Substitutions in a Nanobody Designed Against a Helix-Turn-Helix Domain

The target was a helix-turn-helix domain from Bacillota.

Target sequence: MNINILKTLMEKENISMYRLSKLSGIENKSIWNIVNNKRKDPQISTVVKIAKALDLTNDEFAELCGYRKDD

Starting nanobody (VHH), numbered sequentially along the chain: QVQLQESGGGLVQAGGSLRLSCAASERRLSLYDVGWFRQAPGREREFLAQIEFLEDKTYYAESVKDRTTISRDNAKNTVYLEMNNLNADDTGIYFCAASTLGPTSRPEDYLYWGQGTQVTVSS

All structures and binding effects described here were predicted by computer, not measured in a laboratory.

1. The first mutant, L54F+S99Y+T100I, used the starting design as its template. Binder Leu54 had packed against target Lys22, and Ser99 had grazed target Arg19. Thr100 had hydrogen-bonded to the backbone of target Glu13 and Asn14 and, through its own backbone, to Arg19. Once these changes were introduced, the predicted interaction weakened greatly, and no reliable binding arrangement emerged. Isoleucine lacks threonine's hydroxyl, a plausible cause, although either new aromatic ring might also have crowded the site.

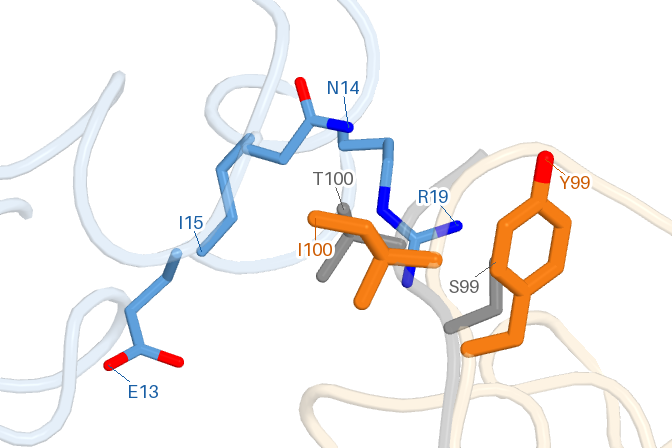
T100I and S99Y near target Glu13, Asn14, Ile15 and Arg19, with old side chains gray, new ones orange and target residues blue. Here and below, any dashes link polar atoms that lie close in one sampled model; the discussion ignores those that don't recur across predictions.

2. In S30W+F53Y+G102E, binder Phe53 had rested on target Arg19, Lys22 and Leu23, while Ser30 and Gly102 had brushed Leu23 and Arg19, respectively. The mutant was classified as strongly affinity-reducing in the prediction, and its position on the target was uncertain. All three changes added bulk, perhaps more than the edge of the interface could accommodate.

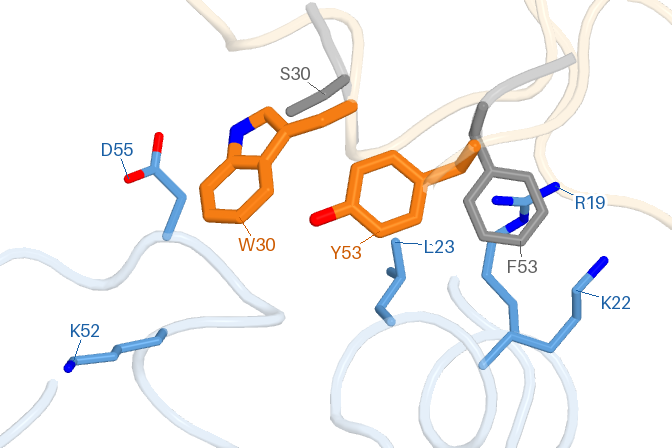
F53Y and S30W with target Arg19, Lys22 and Leu23.

3. L31V+Y32V+S99F altered binder Leu31, which had packed on target Leu23 and Leu54 and made a backbone hydrogen bond to Arg19. It also replaced Tyr32, which had packed against and hydrogen-bonded to target Glu13, and the lightly contacting Ser99. Compared with the template, its predicted binding was judged far worse, with no dependable placement. Removing the ring at 32 or adding one at 99 could have been responsible.

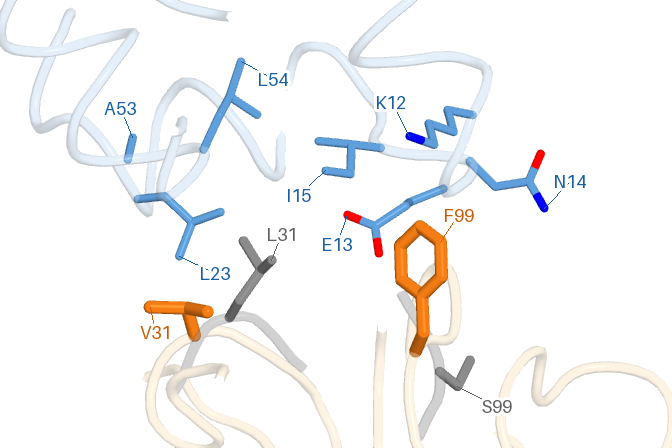
L31V and S99F, overlaid on the template's pose, with target Glu13, Ile15, Leu23 and Leu54.

4. R28K+Y32F+K57S changed Tyr32 again, along with binder Arg28, which had packed on target Asp55 and bonded to it through the backbone. Binder Lys57 had made no steady contact. With these changes, the predicted interaction strengthened, and the mutant became the template. Lys28 preserved both contacts with Asp55, while Phe32 kept the packing on Glu13 without the hydrogen bond. Ser57 made no lasting contact either. The hydroxyl at 32 thus appeared dispensable, but the contacts did not explain the gain.

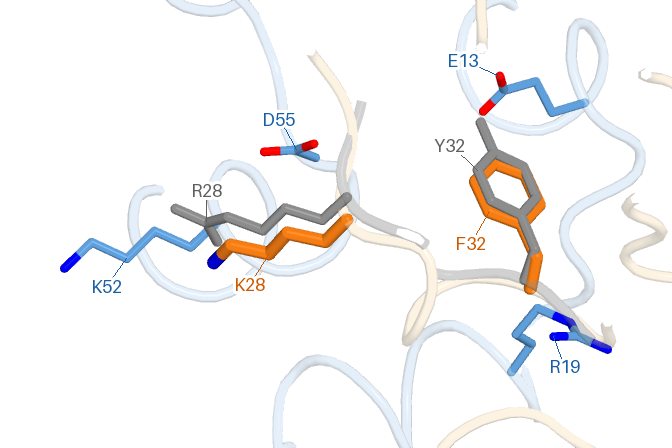
Y32F and R28K with target Glu13, Arg19 and Asp55.

5. In R27G+L31D+L101G, binder Arg27 had formed salt bridges with target Glu13 and Asp55. Leu31 had packed on target Leu23 and bonded to Arg19, and Leu101 had skimmed Asn14 and Arg19. The prediction classed this mutant as sharply affinity-reducing and could not place it reliably. Removing a positive charge from between two acids and putting a negative one beside a leucine were both probably unfavorable.

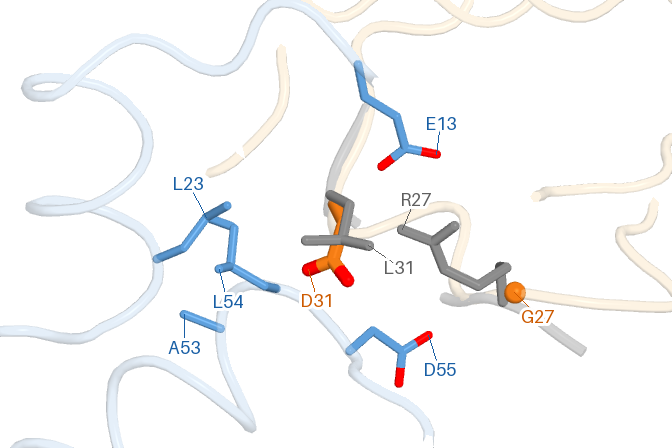
L31D and R27G, overlaid on the template's pose, with target Glu13, Leu23, Leu54 and Asp55.

6. L31V+F53G+L54I changed three binder residues that had all touched target Leu23. Phe53 had also covered Arg19 and Lys22, and Leu54 had shared Lys22. Predicted binding was judged better than the template's, and all three changes were carried forward. Val31 kept the backbone bond to Arg19 but lost the Leu23 packing. Gly53 only grazed Arg19, whereas Ile54 now packed on Arg19, Lys22 and Leu23. Elsewhere, binder Gln1 gained a backbone hydrogen bond to target Glu13, and Thr100 gained packing on Ile15. Trimming bulk may have let the loops settle, with Ile54 taking over the ring's role. The shared L31V change evidently had not been enough to rule out a complex in mutant 3, though the template differed.

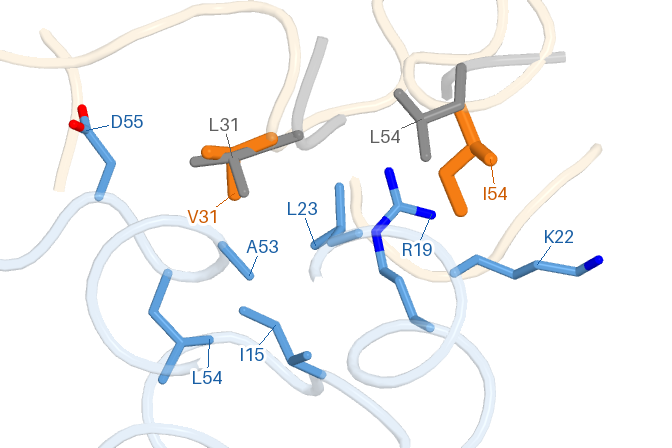
L31V and L54I with target Ile15, Arg19, Lys22 and Leu23.

7. S30A+F32W+G53N replaced binder Phe32, which had packed on target Glu13, and Ser30 and Gly53, which had lightly touched Leu23 and Arg19. Once they were replaced, the modelled interaction became much weaker and had no well-defined geometry. Tryptophan may have been too large for a site that had accepted phenylalanine and tyrosine, but its effect was not isolated.

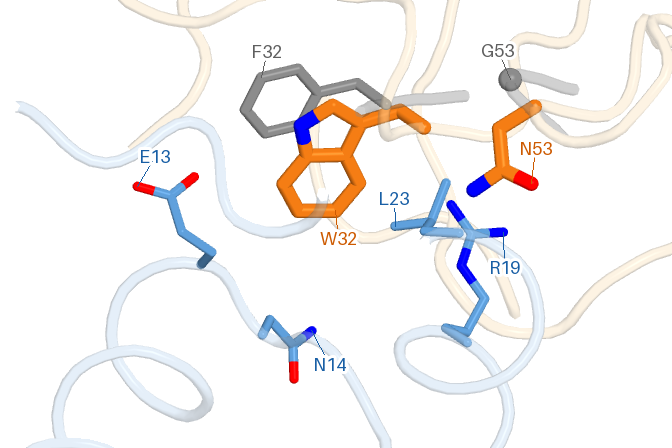
F32W and G53N with target Glu13, Asn14, Arg19 and Leu23.

8. In R27H+V31M+L101D, binder Arg27 had paired with target Glu13, hydrogen-bonded to the backbone of target Leu54 and packed on Asp55. Val31 had supplied its backbone bond to Arg19, and Leu101 had brushed Asn14. The computed classification was strongly affinity-reducing, without a trustworthy complex. Histidine, shorter than arginine and mostly neutral, was probably unable to maintain that network.

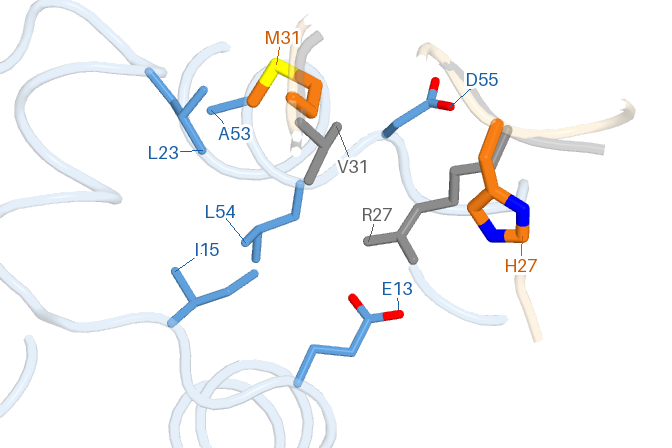
V31M and R27H, overlaid on the template's pose, with target Glu13, Leu23, Leu54 and Asp55.

9. K28R+V31L+L111N restored two starting residues at binder positions that had made backbone bonds to target Asp55 and Arg19. It also replaced Leu111, which had packed on target Glu13. Against the template, predicted binding was far worse, and the nanobody found no convincing position. Since Arg28 and Leu31 had both been compatible with the starting complex, the polar Asn111 was a natural suspect, although the reversions might have suited the altered loops poorly.

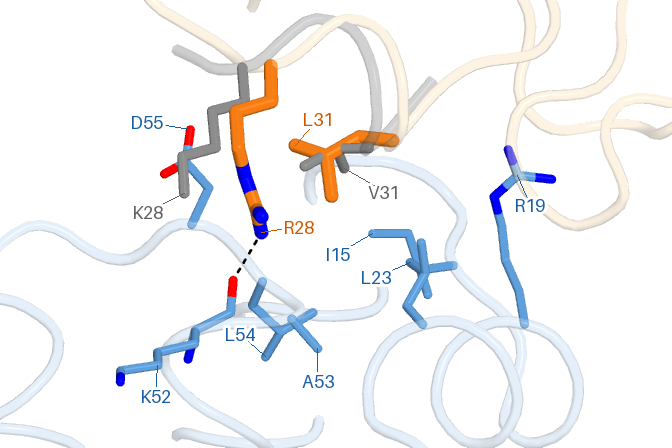
V31L and K28R with target Arg19, Leu23, Leu54 and Asp55.

10. D33Q+L101Y changed binder Asp33, the salt-bridge partner of target Arg19, and Leu101, which had only skimmed Asn14. With this pair in place, the predicted interaction weakened drastically, leaving the orientation unresolved. Glutamine can hydrogen-bond but cannot balance arginine's charge, so the lost ion pair was a likely contributor.

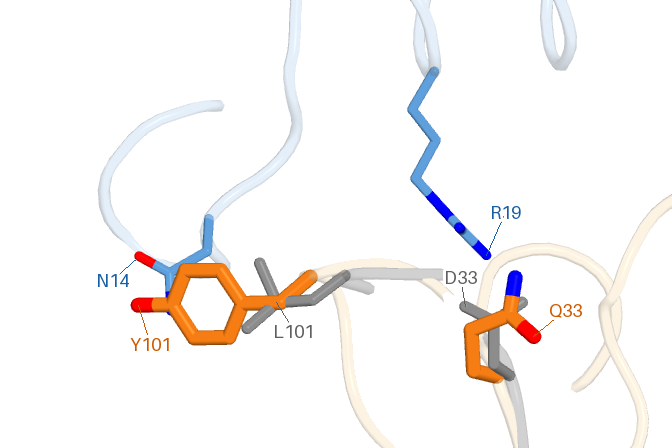
L101Y and D33Q, overlaid on the template's pose, with target Asn14 and Arg19.

11. In V31L+S99N+Y112L, binder Val31 had bonded to target Arg19, Ser99 had grazed it, and Tyr112 had both packed on and hydrogen-bonded to Glu13. This mutant was predicted to be strongly affinity-reducing, with no reliable arrangement. Leucine at 112 offered neither a ring nor a hydroxyl, which may have mattered, though the other changes could not be excluded.

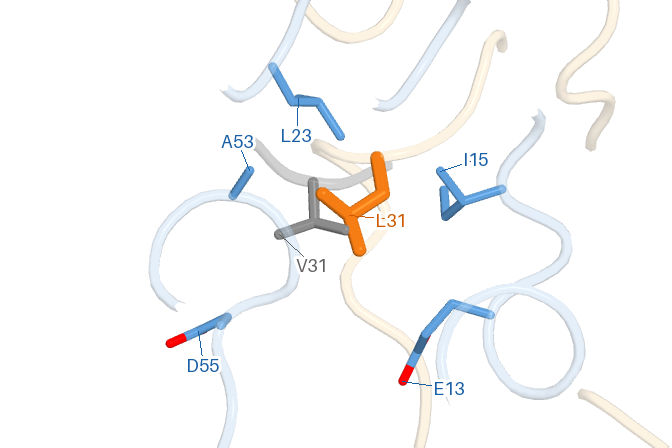
V31L with target Glu13, Ile15 and Leu23.

12. R27T+F32Y+L111D altered three binder residues around target Glu13: its salt-bridge partner Arg27 and its packing partners Phe32 and Leu111. Modelled binding was judged far poorer than the template's, and the placement was doubtful. Tyr32 had been tolerated in the starting design, so a likelier explanation was the removal of a positive charge and the addition of a negative one beside the glutamate.

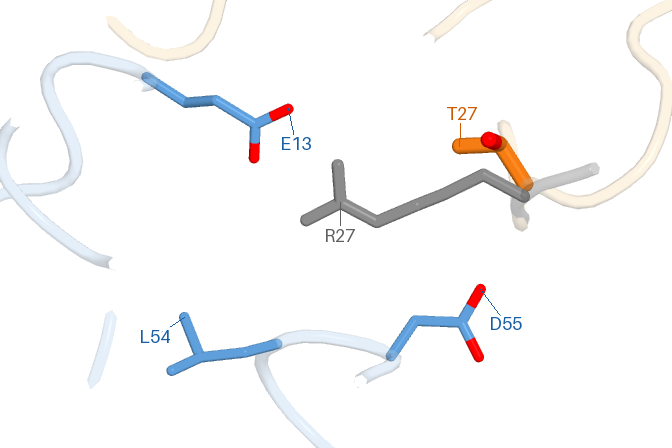
R27T, overlaid on the template's pose, with target Glu13, Leu54 and Asp55.

13. S30R+D33G+G102N replaced binder Asp33, which had paired with target Arg19, together with Ser30 and Gly102, which had brushed Leu23 and Arg19. After these changes, the predicted interaction was far weaker, and no credible complex formed. As in mutant 10, the salt bridge was no longer possible, and the added arginine might also have been repelled by this basic patch.

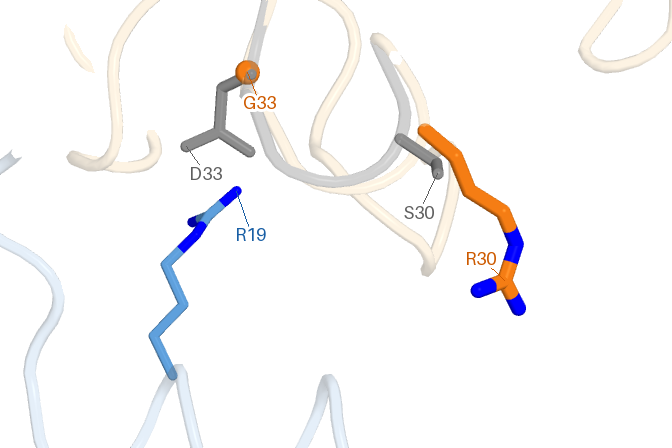
S30R and D33G, overlaid on the template's pose, with target Arg19.

14. In V31L+F32H, binder Val31 had made its backbone bond to target Arg19, and Phe32 had packed on Glu13. The prediction classified the mutant as strongly affinity-reducing. Leu31 nevertheless kept the Arg19 bond and packed on target Glu13, Ile15 and Leu54, while His32 packed on Glu13 and bonded to its backbone. Binder Arg27 lost contacts with target Leu54 and Asp55 and reached the Lys12 backbone. Lys28 gained contacts with Glu13, and Gln1 lost its bond there. The first binding loop, CDR1, had apparently shifted, suggesting that new contacts need not compensate for a disturbed network.

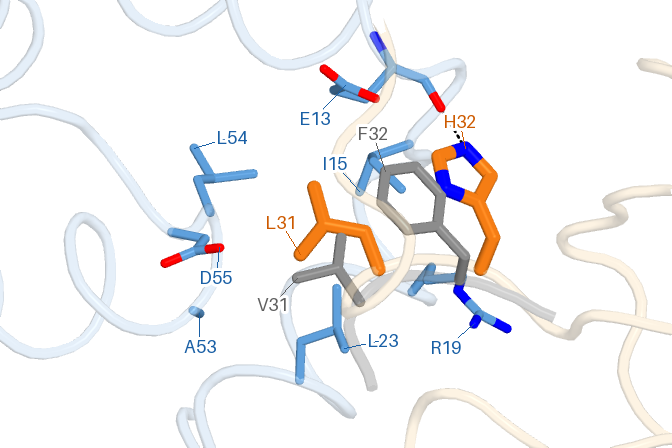
V31L and F32H with target Glu13, Ile15, Arg19 and Leu54.

15. R27Y+F32Y+L111A revisited binder Arg27, Phe32 and Leu111, all of which had contacted target Glu13. Set against the template, its predicted binding was far worse, with no settled orientation. No acid had been added this time, so losing Arg27's charge or Leu111's bulk may have been damaging enough.

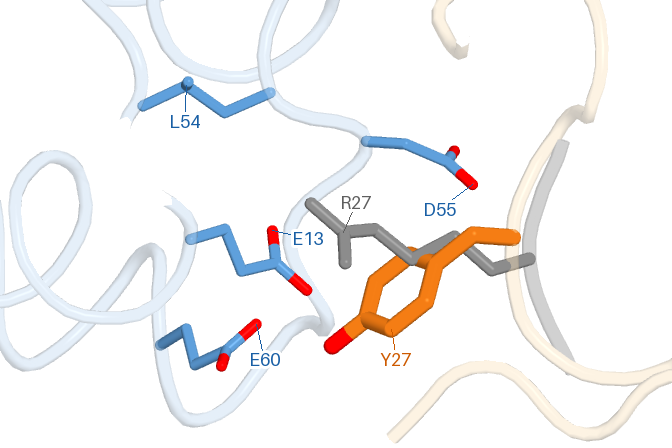
R27Y, overlaid on the template's pose, with target Glu13, Leu54 and Asp55.

16. E52N+E55D changed two glutamates in the binder's CDR2 loop, neither of which had touched the target steadily. Once both were introduced, the predicted interaction strengthened, and the mutant became the template. Binder Asn52 and Asp55 also lacked steady contacts, so no direct interaction of theirs explained the gain. The shorter side chains or the smaller negative charge might have favored a suitable loop shape around Ile54.

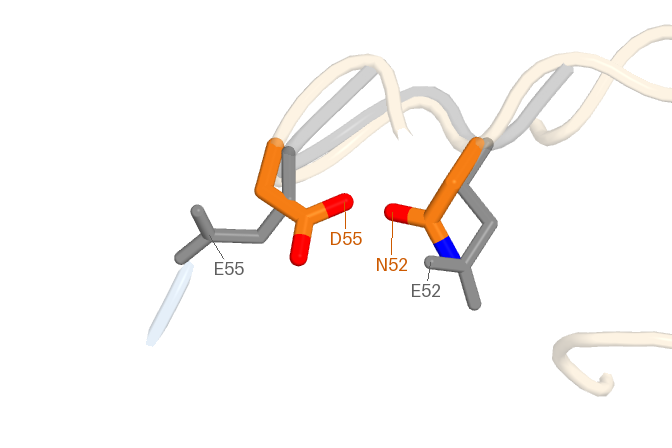
E55D and E52N, with no target residue close enough to be drawn.

17. In R27N+T100Q+L101Q, binder Arg27 had linked target Glu13, Leu54 and Asp55, and Leu101 had grazed Asn14. Thr100 had hydrogen-bonded to Glu13, Asn14 and Arg19 while packing on Ile15 and Arg19. The computed verdict was strongly affinity-reducing, and the complex could not be positioned reliably. Asparagine lacked arginine's reach and charge, and glutamine, though polar, was probably too long to reproduce threonine's close fit.

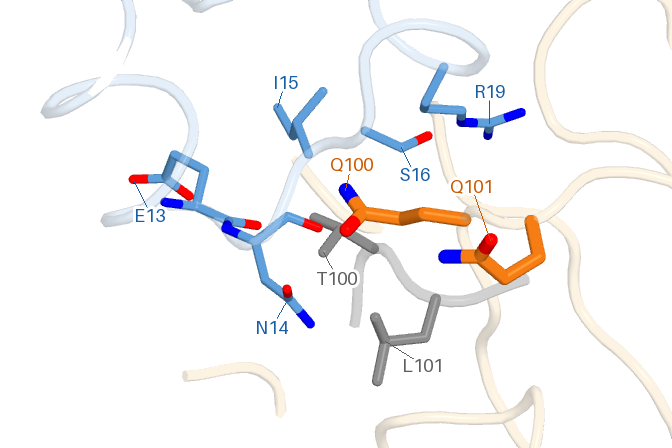
T100Q and L101Q with target Glu13, Asn14, Ile15 and Arg19.

The best design was mutant 16, which carried R28K+L31V+Y32F+E52N+F53G+L54I+E55D+K57S. It was predicted to bind far better than the starting nanobody, and its interface was modelled with confidence.

Final sequence: QVQLQESGGGLVQAGGSLRLSCAASERKLSVFDVGWFRQAPGREREFLAQINGIDDSTYYAESVKDRTTISRDNAKNTVYLEMNNLNADDTGIYFCAASTLGPTSRPEDYLYWGQGTQVTVSS

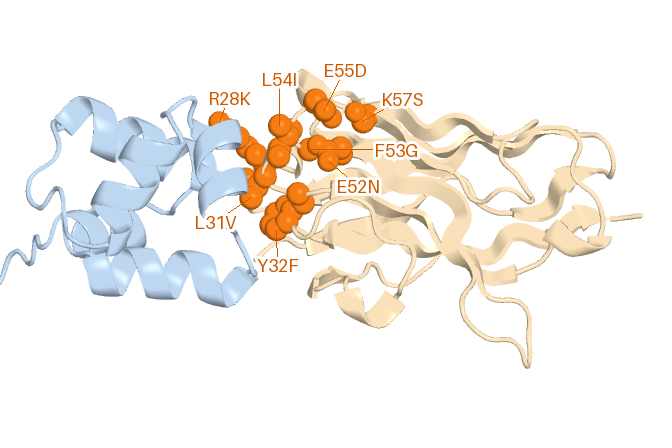
The whole final complex, with the target pale blue, the binder pale orange and side chains that differ from the start as orange spheres.

The predictions favored a binder that held two oppositely charged target residues, Glu13 and Arg19. Around Glu13, they favored a long cation at binder position 27 (Arg), a phenyl ring at 32 (Phe), an aliphatic side chain at 111 (Leu) and a hydrogen-bonding ring at 112 (Tyr). Arg27 and Lys28 also secured the target's Leu54–Asp55 segment. Around Arg19, the preferred features were an acid at 33 (Asp), a small hydroxyl-bearing residue at 100 (Thr) that also reached the Glu13–Asn14 backbone, and a backbone bond from a compact residue at 31 (Val). Branched, nonpolar Ile54, beside Gly53, suited the hydrocarbon stems of target Arg19 and Lys22.

The predictions disfavored every mutant that replaced Arg27, Asp33, Thr100, Leu111 or Tyr112, enlarged position 30, 99 or 102, altered Leu101, or placed valine, histidine or tryptophan at 32. Because no change was tested alone, these preferences remained inferences from combinations. The predicted gains all came from keeping the salt bridges to Glu13 and Arg19 while using similar or smaller side chains around them.